Q: An arginine juts from a mostly helical, largely hydrophobic patch on the target, an anti-sigma factor antagonist from a Rhodospirillaceae bacterium. The binder is a nanobody, and each chain is numbered sequentially.

Target: MEMNLEEVGSISRFILNGKLDAKGAEQIELRFTAAVSGRTKVAIDLAAVDYISSIGIRILVVAGKTVARRGGKLVMFSASETVAKILMAAGVTDFLPLLEDWAAASQSFA

Starting nanobody: QVQLQESGGGLVQPGGSLRLSCAASGFDPGLFYMGWFRQAPGKEREFVAASLTLLDRTNYADSVKGRFTISTDNAKNTVYLQMNSLNSGDTAVYYCAAKSIFNNRVRDPAAYEYWGQGTQVTVSS

In silico complex, binder last:
């Protein structure tokens, strides 16, 4: 699991690559949590994410709660069909919006 | 190894209160639906309450709404059931259980993968 941060205007785009499972979460959690803690417009790019476990979901949900506490918003976008079904089955999309693409994600902060 | 262990059952008078505890080990209970079920002699196991800490969700059987409260202590990996205003219909063995978040059958005991041994609650005058 790799993570890259890209600032696009006022929006922080977190690009995740690989499997966000127990091992993938261990590889990025410290850096991801630290980077999210100071931000209020967070977009998680899931285009290169192959799989997400309940541990991976916790990382995203906790980050979403952290951002919301500061009055901000965390959205997800570009999930594969497999990852989208996992997120919907867990009920995460009721809390963290899952949007089609970057255009939709960037517009959600307008 | 996943284990669930209930405690806190006992004999209580009608109108009284008890708090049940469920100690979880071998997994993070915050990532599961944690449920309480009960079974009276000769009856089927019935849903009492469930919670998912991850998404701040709770669910109660109609017969216990307003009287019972499910809660968690993440630092202790423990789930609680606070039972108030107890009546004779609450007499049963109470079971703690855990289920995956990847289905929505929260009230169905068949959906729960892990079970404790049970603790007896007896309400008698």
């Amino acid at each position: 699991m790799e993570m890259n941060l890209e600032e696009v205007g006022s929006i922080s785009r977190f690009i995740l690559n690989g499997k966000l499972d127990a091992k993938g979460a261990e590889q990025i959690e410290l850096r991801f949590t630290a980077a999210v803690s100071g931000r209020t417009k967070v977009a998680i790019d899931l285009a290169a994410v192959d799989y997400i476990s309940s541990i991976g979901i916790r990382i995203l949900v906790v980050a979403g709660k952290t951002v919301a506490r500061r009055g901000g918003k965390l959205v997800m976008f570009s999930a594969s069909e497999t990852v989208a079904k996992i997120l919907m089955a867990a009920g995460v999309t009721d809390f963290l919006p899952l949007l089609e693409d970057w255009a939709a994600a960037s517009q959600s902060f307008a | 190894q996943v284990q669930l262990q209930e405690s806190g059952g006992g004999l209580v008078q009608p109108g009284g209160s008890l708090r049940l505890s469920c100690a979880a080990s071998g997994f993070d209970p915050g990532l599961f639906y944690m449920g309480w079920f009960r079974q009276a002699p000769g009856k089927e196991r019935e849903f009492v309450a469930a919670s998912l800490t991850l998404l701040d969700r709770t669910n109660y059987a109609d017969s216990v709404k307003g009287r019972f409260t499910i809660s968690t202590d993440n630092a202790k990996n423990t789930v609680y059931l606070q039972m108030n205003s107890l009546n004779s219909g609450d007499t049963a063995v109470y079971y703690c259980a855990a289920k995956s978040i990847f289905n929505n059958r929260v009230r169905d005991p068949a959906a729960y993968e892990y079970w404790g041994q049970g603790t007896q609650v007896t309400v008698s005058s």

How do they meet?

A: That arginine is the target's Arg58. The nanobody's Leu31, in CDR1, lies against it, as does Leu54 in CDR2. Further along CDR2, Asp56 and Arg57 pair with the target's Lys65 and Asp94, while CDR3 lays Ile101 and Phe102 against the target's Ser54 and Ala90. All structures and outcomes here are a model's predictions, with nothing measured in an assay.

Q: What does mutating the nanobody's arginine 57 to histidine do?

A: It comes out behind in the prediction, so the starting design remains the current lead. Arg57 forms a salt bridge with the target's Asp94 and a hydrogen bond to the target backbone at Gly91. The mutant cannot be placed confidently. Histidine, shorter and mostly uncharged, probably cannot maintain those links.

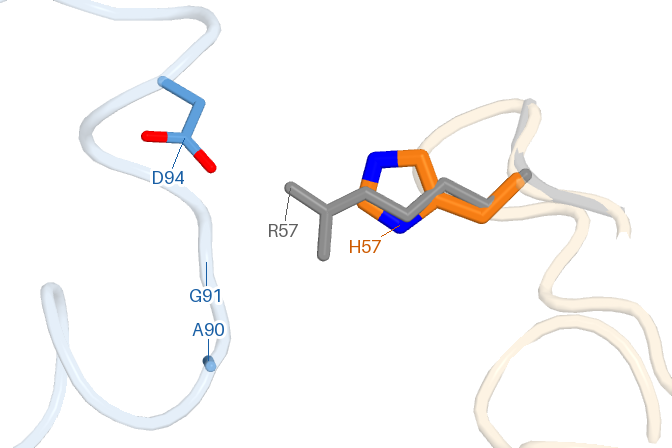
Arginine 57 to histidine, overlaid on the earlier pose, with the old side chain gray, the new one orange and the target's Ala90, Gly91 and Asp94 blue. Throughout, dashed lines are the polar contacts of just the one model drawn; some don't hold up in repeat predictions, and the text doesn't count them.

Q: And threonine 53 to serine, in CDR2?

A: This mutant comes out ahead in the prediction and becomes the current lead. Both side chains merely graze the target's Lys65, so contacts do not explain the gain. Shedding a methyl group may let the loop settle differently.

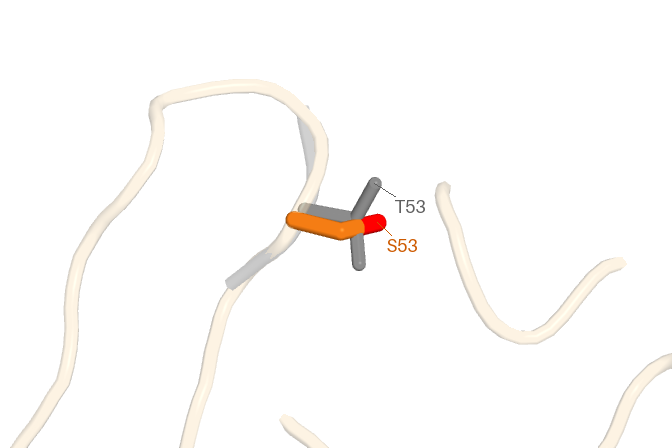
Threonine 53 to serine, with no target residue close enough to draw.

Q: What about aspartate 108 to asparagine, in CDR3?

A: The prediction is about level, and the mutation is not kept. Neither residue makes lasting contact with the target, which may be why removing the charge matters so little.

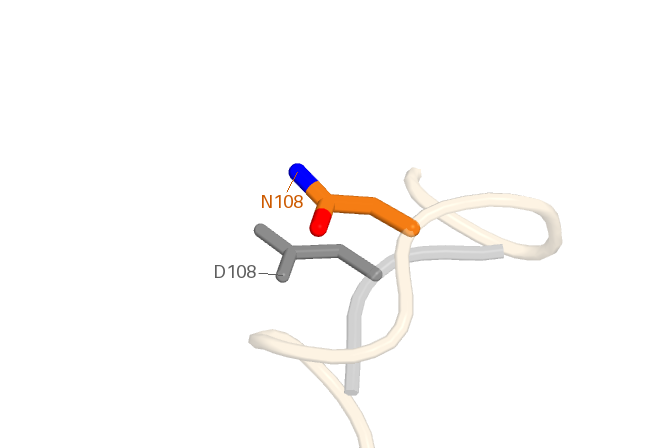
Aspartate 108 to asparagine, with no target residue in range.

Q: How does leucine 55 to phenylalanine fare in CDR2?

A: It comes out behind in the prediction and is dropped. Leu55 rests on the target's Val61, whereas the mutant has no dependable pose. Both side chains are hydrophobic, so the difficulty may be the size and flatness of the ring.

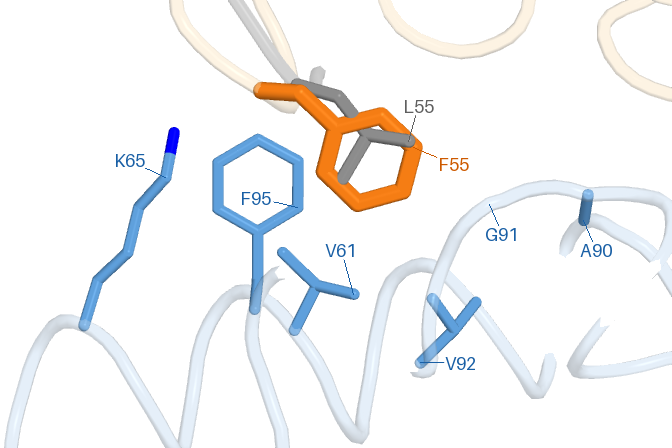
Leucine 55 to phenylalanine, near the target's Val61, Gly91, Val92 and Phe95.

Q: Next door, what about leucine 54 to glutamine?

A: The mutant comes out far behind in the prediction and is discarded. Leu54 nestles against the target's Arg58 and Val61, and its backbone hydrogen-bonds to the target's Lys65. With glutamine, the placement becomes uncertain. A polar amide is probably a poor partner for valine and the hydrocarbon stem of arginine.

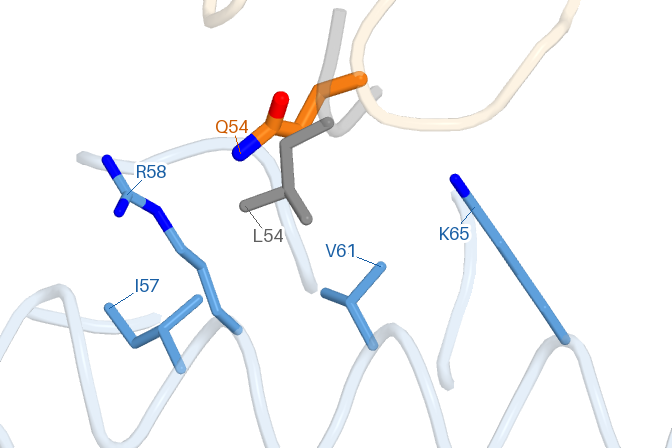
Leucine 54 to glutamine, beside the target's Ile57, Arg58, Val61 and Lys65.

Q: Suppose leucine 55 to methionine is combined with isoleucine 101 to tryptophan?

A: Together they come out far behind in the prediction, and neither is kept. In the current lead, Leu55 touches the target's Val61, and Ile101 its Ser54 and Ala90. The mutant yields no reliable pose. Tryptophan may be too bulky, but the two effects cannot be separated.

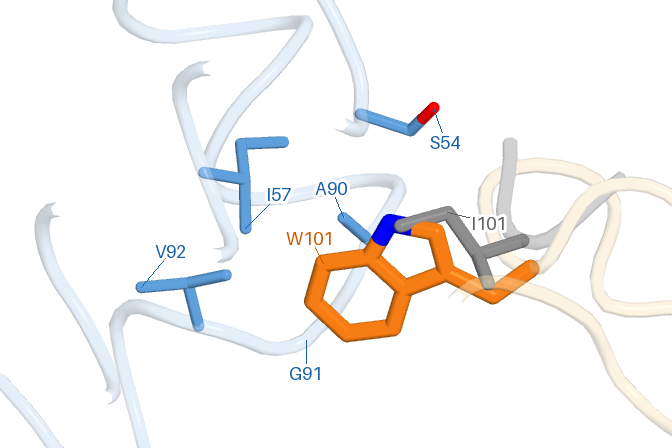
Isoleucine 101 to tryptophan, overlaid on the earlier pose near the target's Ser54, Ile57 and Ala90.

Q: What does isoleucine 101 to methionine do alone?

A: It comes out ahead in the prediction, giving a new current lead. Ile101 lies against the target's Ser54 and Ala90, while Met101 retains only Ser54, so extra contact is not the explanation. A flexible, unbranched side chain may fit with less strain.

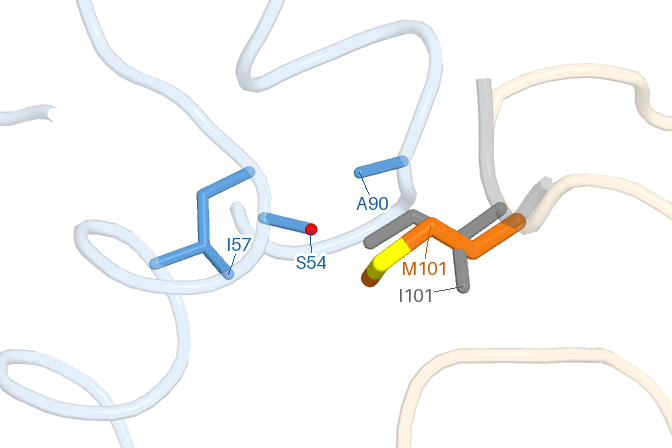
Isoleucine 101 to methionine, with the target's Ser54, Ile57 and Ala90.

Q: And proline 29 to valine, in CDR1?

A: In the prediction it comes out far behind, so proline stays. Pro29 has no persistent target contact, yet the mutant cannot be positioned with confidence. Proline restricts the backbone, and this version of the loop, with a flexible glycine next door, may depend on that.

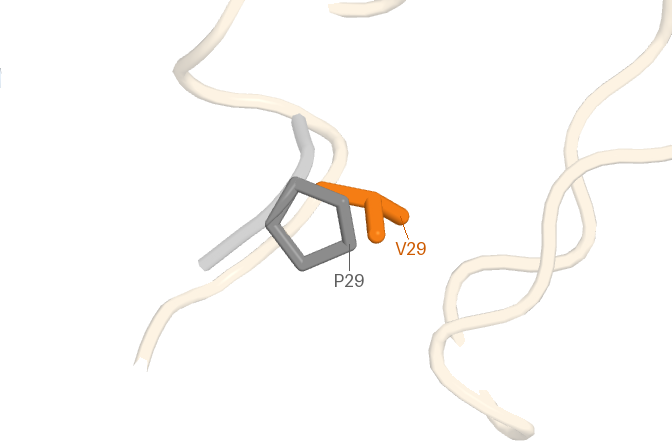
Proline 29 to valine, overlaid on the earlier pose, with no target residue nearby.

Q: What about leucine 31 to methionine with aspartate 56 to glycine?

A: The pair comes out far behind in the prediction and is set aside. Leu31 here touches the target's Ser54 and Arg58, while Met31 touches its Ile55 and Arg58. Gly56 loses the salt bridge that aspartate makes with the target's Lys65. That loss is a plausible cause, though methionine could contribute.

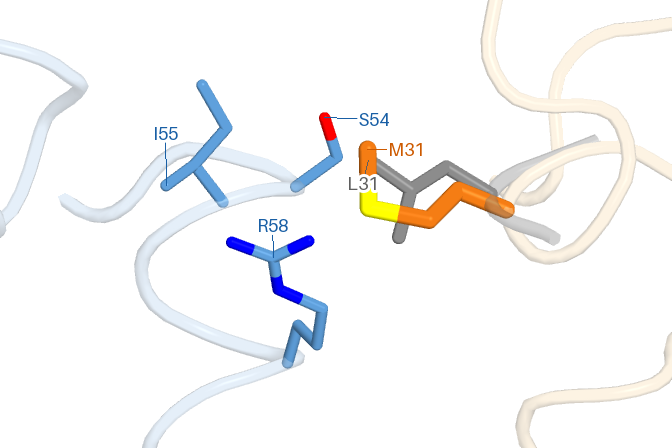
Leucine 31 to methionine, beside the target's Ser54, Ile55 and Arg58.

Q: How does glycine 30 to aspartate do in CDR1?

A: This one comes out ahead in the prediction and takes over as the current lead. Gly30 has no steady hold on the target, but Asp30 forms a salt bridge with the target's Arg58. The nanobody's Leu31 also gains contact with the target's Ile55. Pairing opposite charges probably helps anchor the loop.

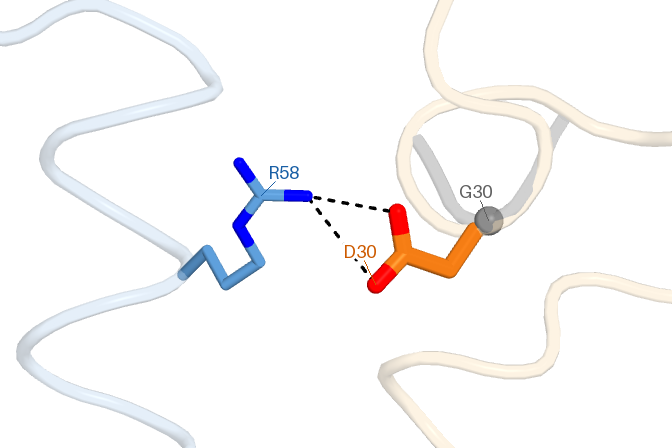
Glycine 30 to aspartate, with the target's Arg58.

Q: With Asp30 in place, what does proline 29 to valine do?

A: Now it comes out ahead in the prediction and is carried forward. Neither residue holds a contact with the target, so the reversal has no direct explanation at the interface. Perhaps a loop anchored by Asp30 no longer needs proline's stiffness. A mutation's predicted effect can depend on its neighbours.

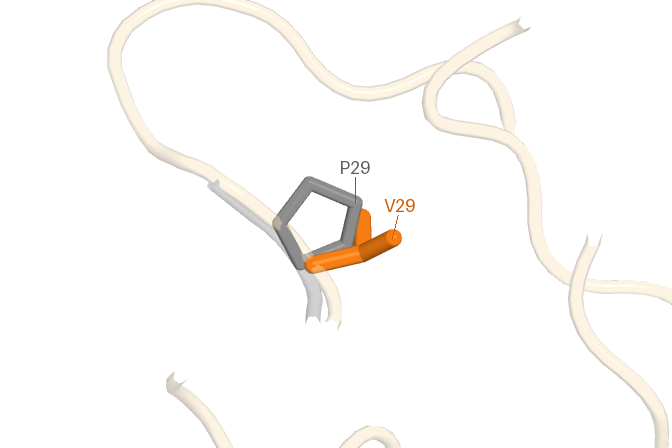
Proline 29 to valine in the Asp30 design, with no target residue in range.

Q: What happens with aspartate 28 to leucine plus aspartate 56 to asparagine?

A: The mutant comes out far behind in the prediction, and both aspartates stay. In the current lead, Asp28 in CDR1 pairs with the target's Arg58, and Asp56 with its Lys65. With both charges gone, no convincing pose emerges. The lost salt bridges are the likely reason, but their shares are unknown.

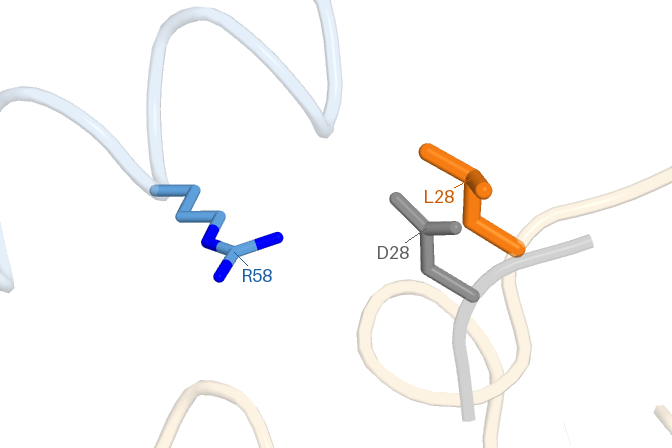
Aspartate 28 to leucine, near the target's Arg58.

Q: And alanine 111 to lysine, in CDR3?

A: It comes out roughly even in the prediction and is not adopted. Neither alanine nor lysine engages the target steadily, so the added charge apparently finds no partner there.

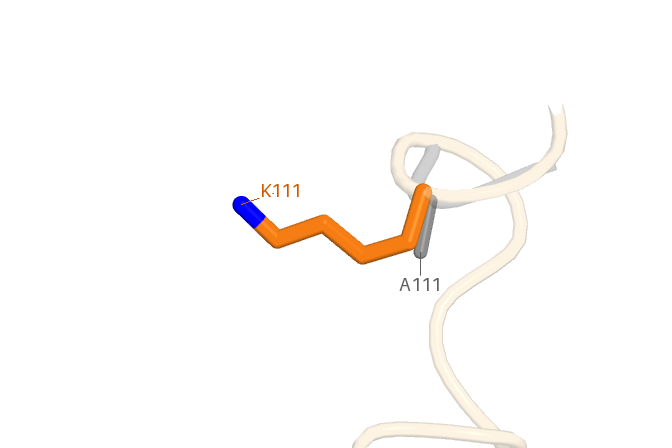
Alanine 111 to lysine, with no target residue close enough to show.

Q: What about aspartate 30 to asparagine?

A: Asparagine comes out behind in the prediction, so Asp30 remains. The salt bridge to the target's Arg58 becomes a hydrogen bond from a neutral amide. Because the two side chains are nearly the same shape, this suggests that the charge itself matters.

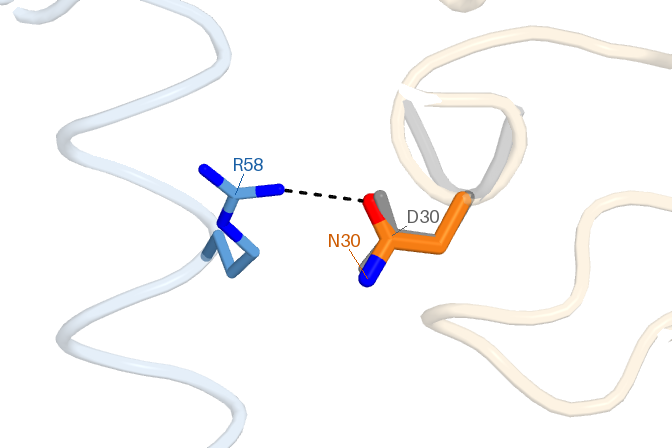
Aspartate 30 to asparagine, with the target's Arg58.

Q: How does arginine 57 to valine fare?

A: It comes out far behind in the prediction and is dropped. By now Arg57 hydrogen-bonds to the target backbone at Ala90 and Gly91, leans on Gly91 and pairs with the target's Asp94. The mutant's pose is unreliable, presumably because valine offers no reach, charge or side-chain hydrogen bonds.

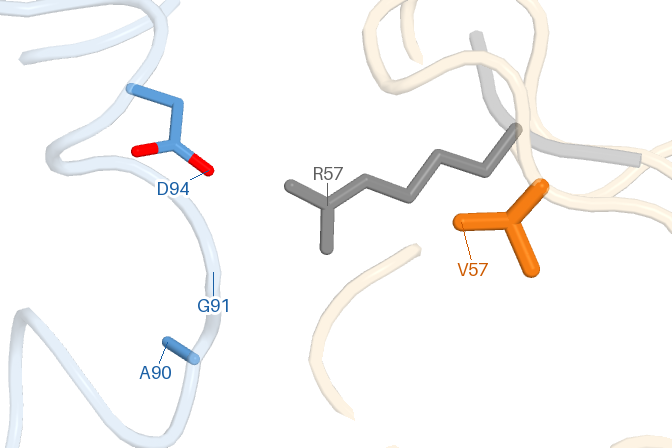
Arginine 57 to valine, beside the target's Ala90, Gly91 and Asp94.

Q: What does asparagine 104 to arginine do in CDR3?

A: The prediction is essentially unchanged, as is the current lead. Asn104 makes no lasting target contact, and Arg104 only brushes the target's Met88, Ala89, Gly91 and Asp94. Coming near an acidic residue without forming a salt bridge seems to add little.

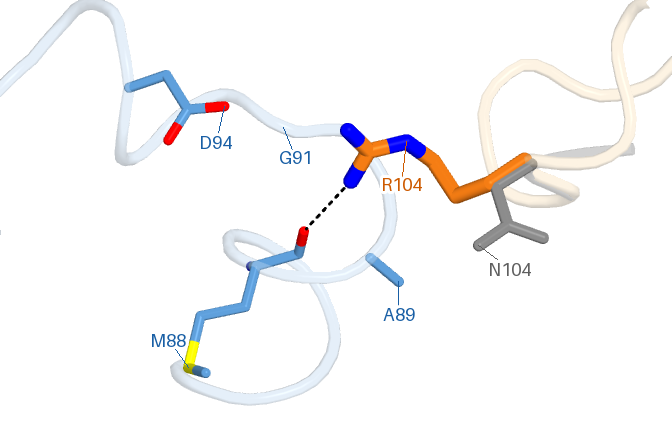
Asparagine 104 to arginine, near the target's Met88, Ala89, Gly91 and Asp94.

Q: And arginine 57 to serine?

A: Serine comes out far behind in the prediction, so arginine stays. Arg57's links to the target's Ala90, Gly91 and Asp94 give way to an uncertain placement. Taken with histidine and valine, this suggests that the position needs length and positive charge, beyond mere polarity.

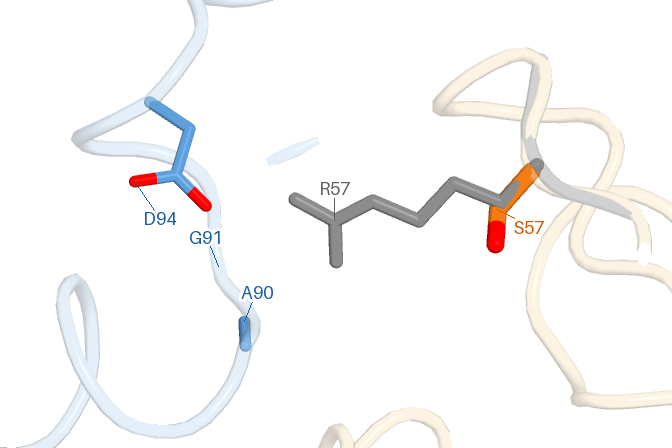
Arginine 57 to serine, overlaid on the earlier pose by the target's Ala90, Gly91 and Asp94.

Q: What about phenylalanine 102 to isoleucine, in CDR3?

A: The mutant comes out behind in the prediction and is not kept. Phe102 spans the target's Ser54, Ile57, Ile86 and Ala90, whereas Ile102 reaches only its Ala89. The nanobody's Met101 picks up the target's Ile57, and its Asn103 makes a backbone-to-backbone hydrogen bond with that Ala89. These additions apparently cannot replace the ring's broad coverage.

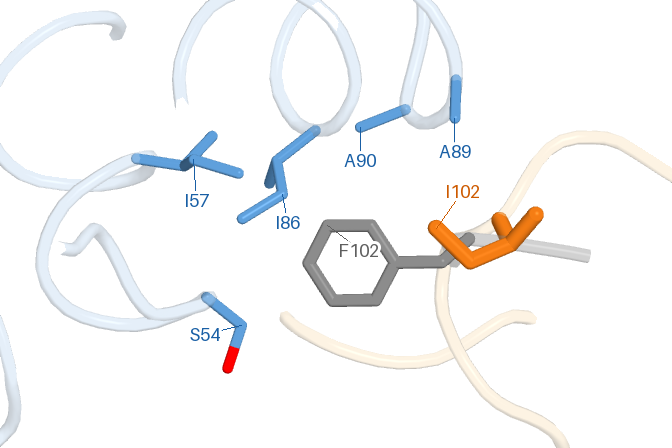
Phenylalanine 102 to isoleucine, among the target's Ser54, Ile57, Ile86, Ala89 and Ala90.

Q: How about tyrosine 33 to tryptophan in CDR1, with alanine 111 to glutamate in CDR3?

A: The pair comes out ahead in the prediction and becomes the current lead. Neither position has steady target contact before or after, and the nanobody's Arg57 stops leaning on the target's Gly91. The contacts leave the gain unexplained, and neither mutation can be credited alone.

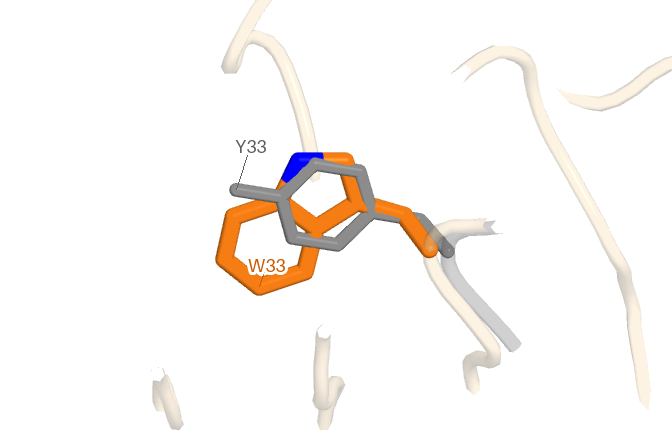
Tyrosine 33 to tryptophan, with no target residue near enough to draw.

Q: Which design is best overall?

A: That last mutant, which comes out far ahead of the start in the prediction and has a confidently modelled interface. It carries Val29, Asp30, Trp33, Ser53, Met101 and Glu111.

Final nanobody: QVQLQESGGGLVQPGGSLRLSCAASGFDVDLFWMGWFRQAPGKEREFVAASLSLLDRTNYADSVKGRFTISTDNAKNTVYLQMNSLNSGDTAVYYCAAKSMFNNRVRDPAEYEYWGQGTQVTVSS

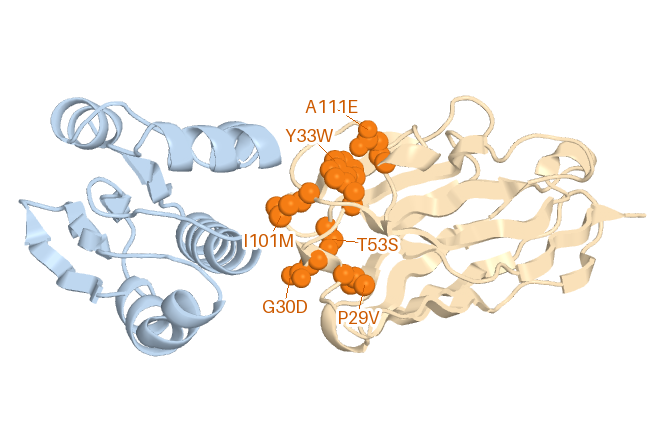
The final complex, with the target pale blue, the nanobody pale orange and side chains that differ from the start as orange spheres.

Q: What does this target want from a binder?

A: The predictions favor a hydrophobic centre flanked by matched charges. The nanobody's Leu54 covers the target's Arg58 and Val61, and Leu55 lies on the target's Val61, Gly91, Val92 and Phe95. In CDR3, Phe102 spreads its ring over the target's Ser54, Ile57, Ile86 and Ala90, with a flexible Met101 alongside. The nanobody's Leu31 adds cover over the target's Ser54, Ile55 and Arg58.

Around that centre, they favor acidic nanobody residues at 28 and 30 facing the target's Arg58, another at 56 facing its Lys65, and arginine at 57 facing its Asp94. The case is clearest for Asp30 and Arg57, since Asp28 and Asp56 change only in double mutants.

They argue against neutralizing those charges, shortening Arg57, putting a polar amide at 54 or a phenyl ring at 55, and trading the ring at 102 for isoleucine. Loop positions that make little contact can still matter, and are best judged together with their neighbours.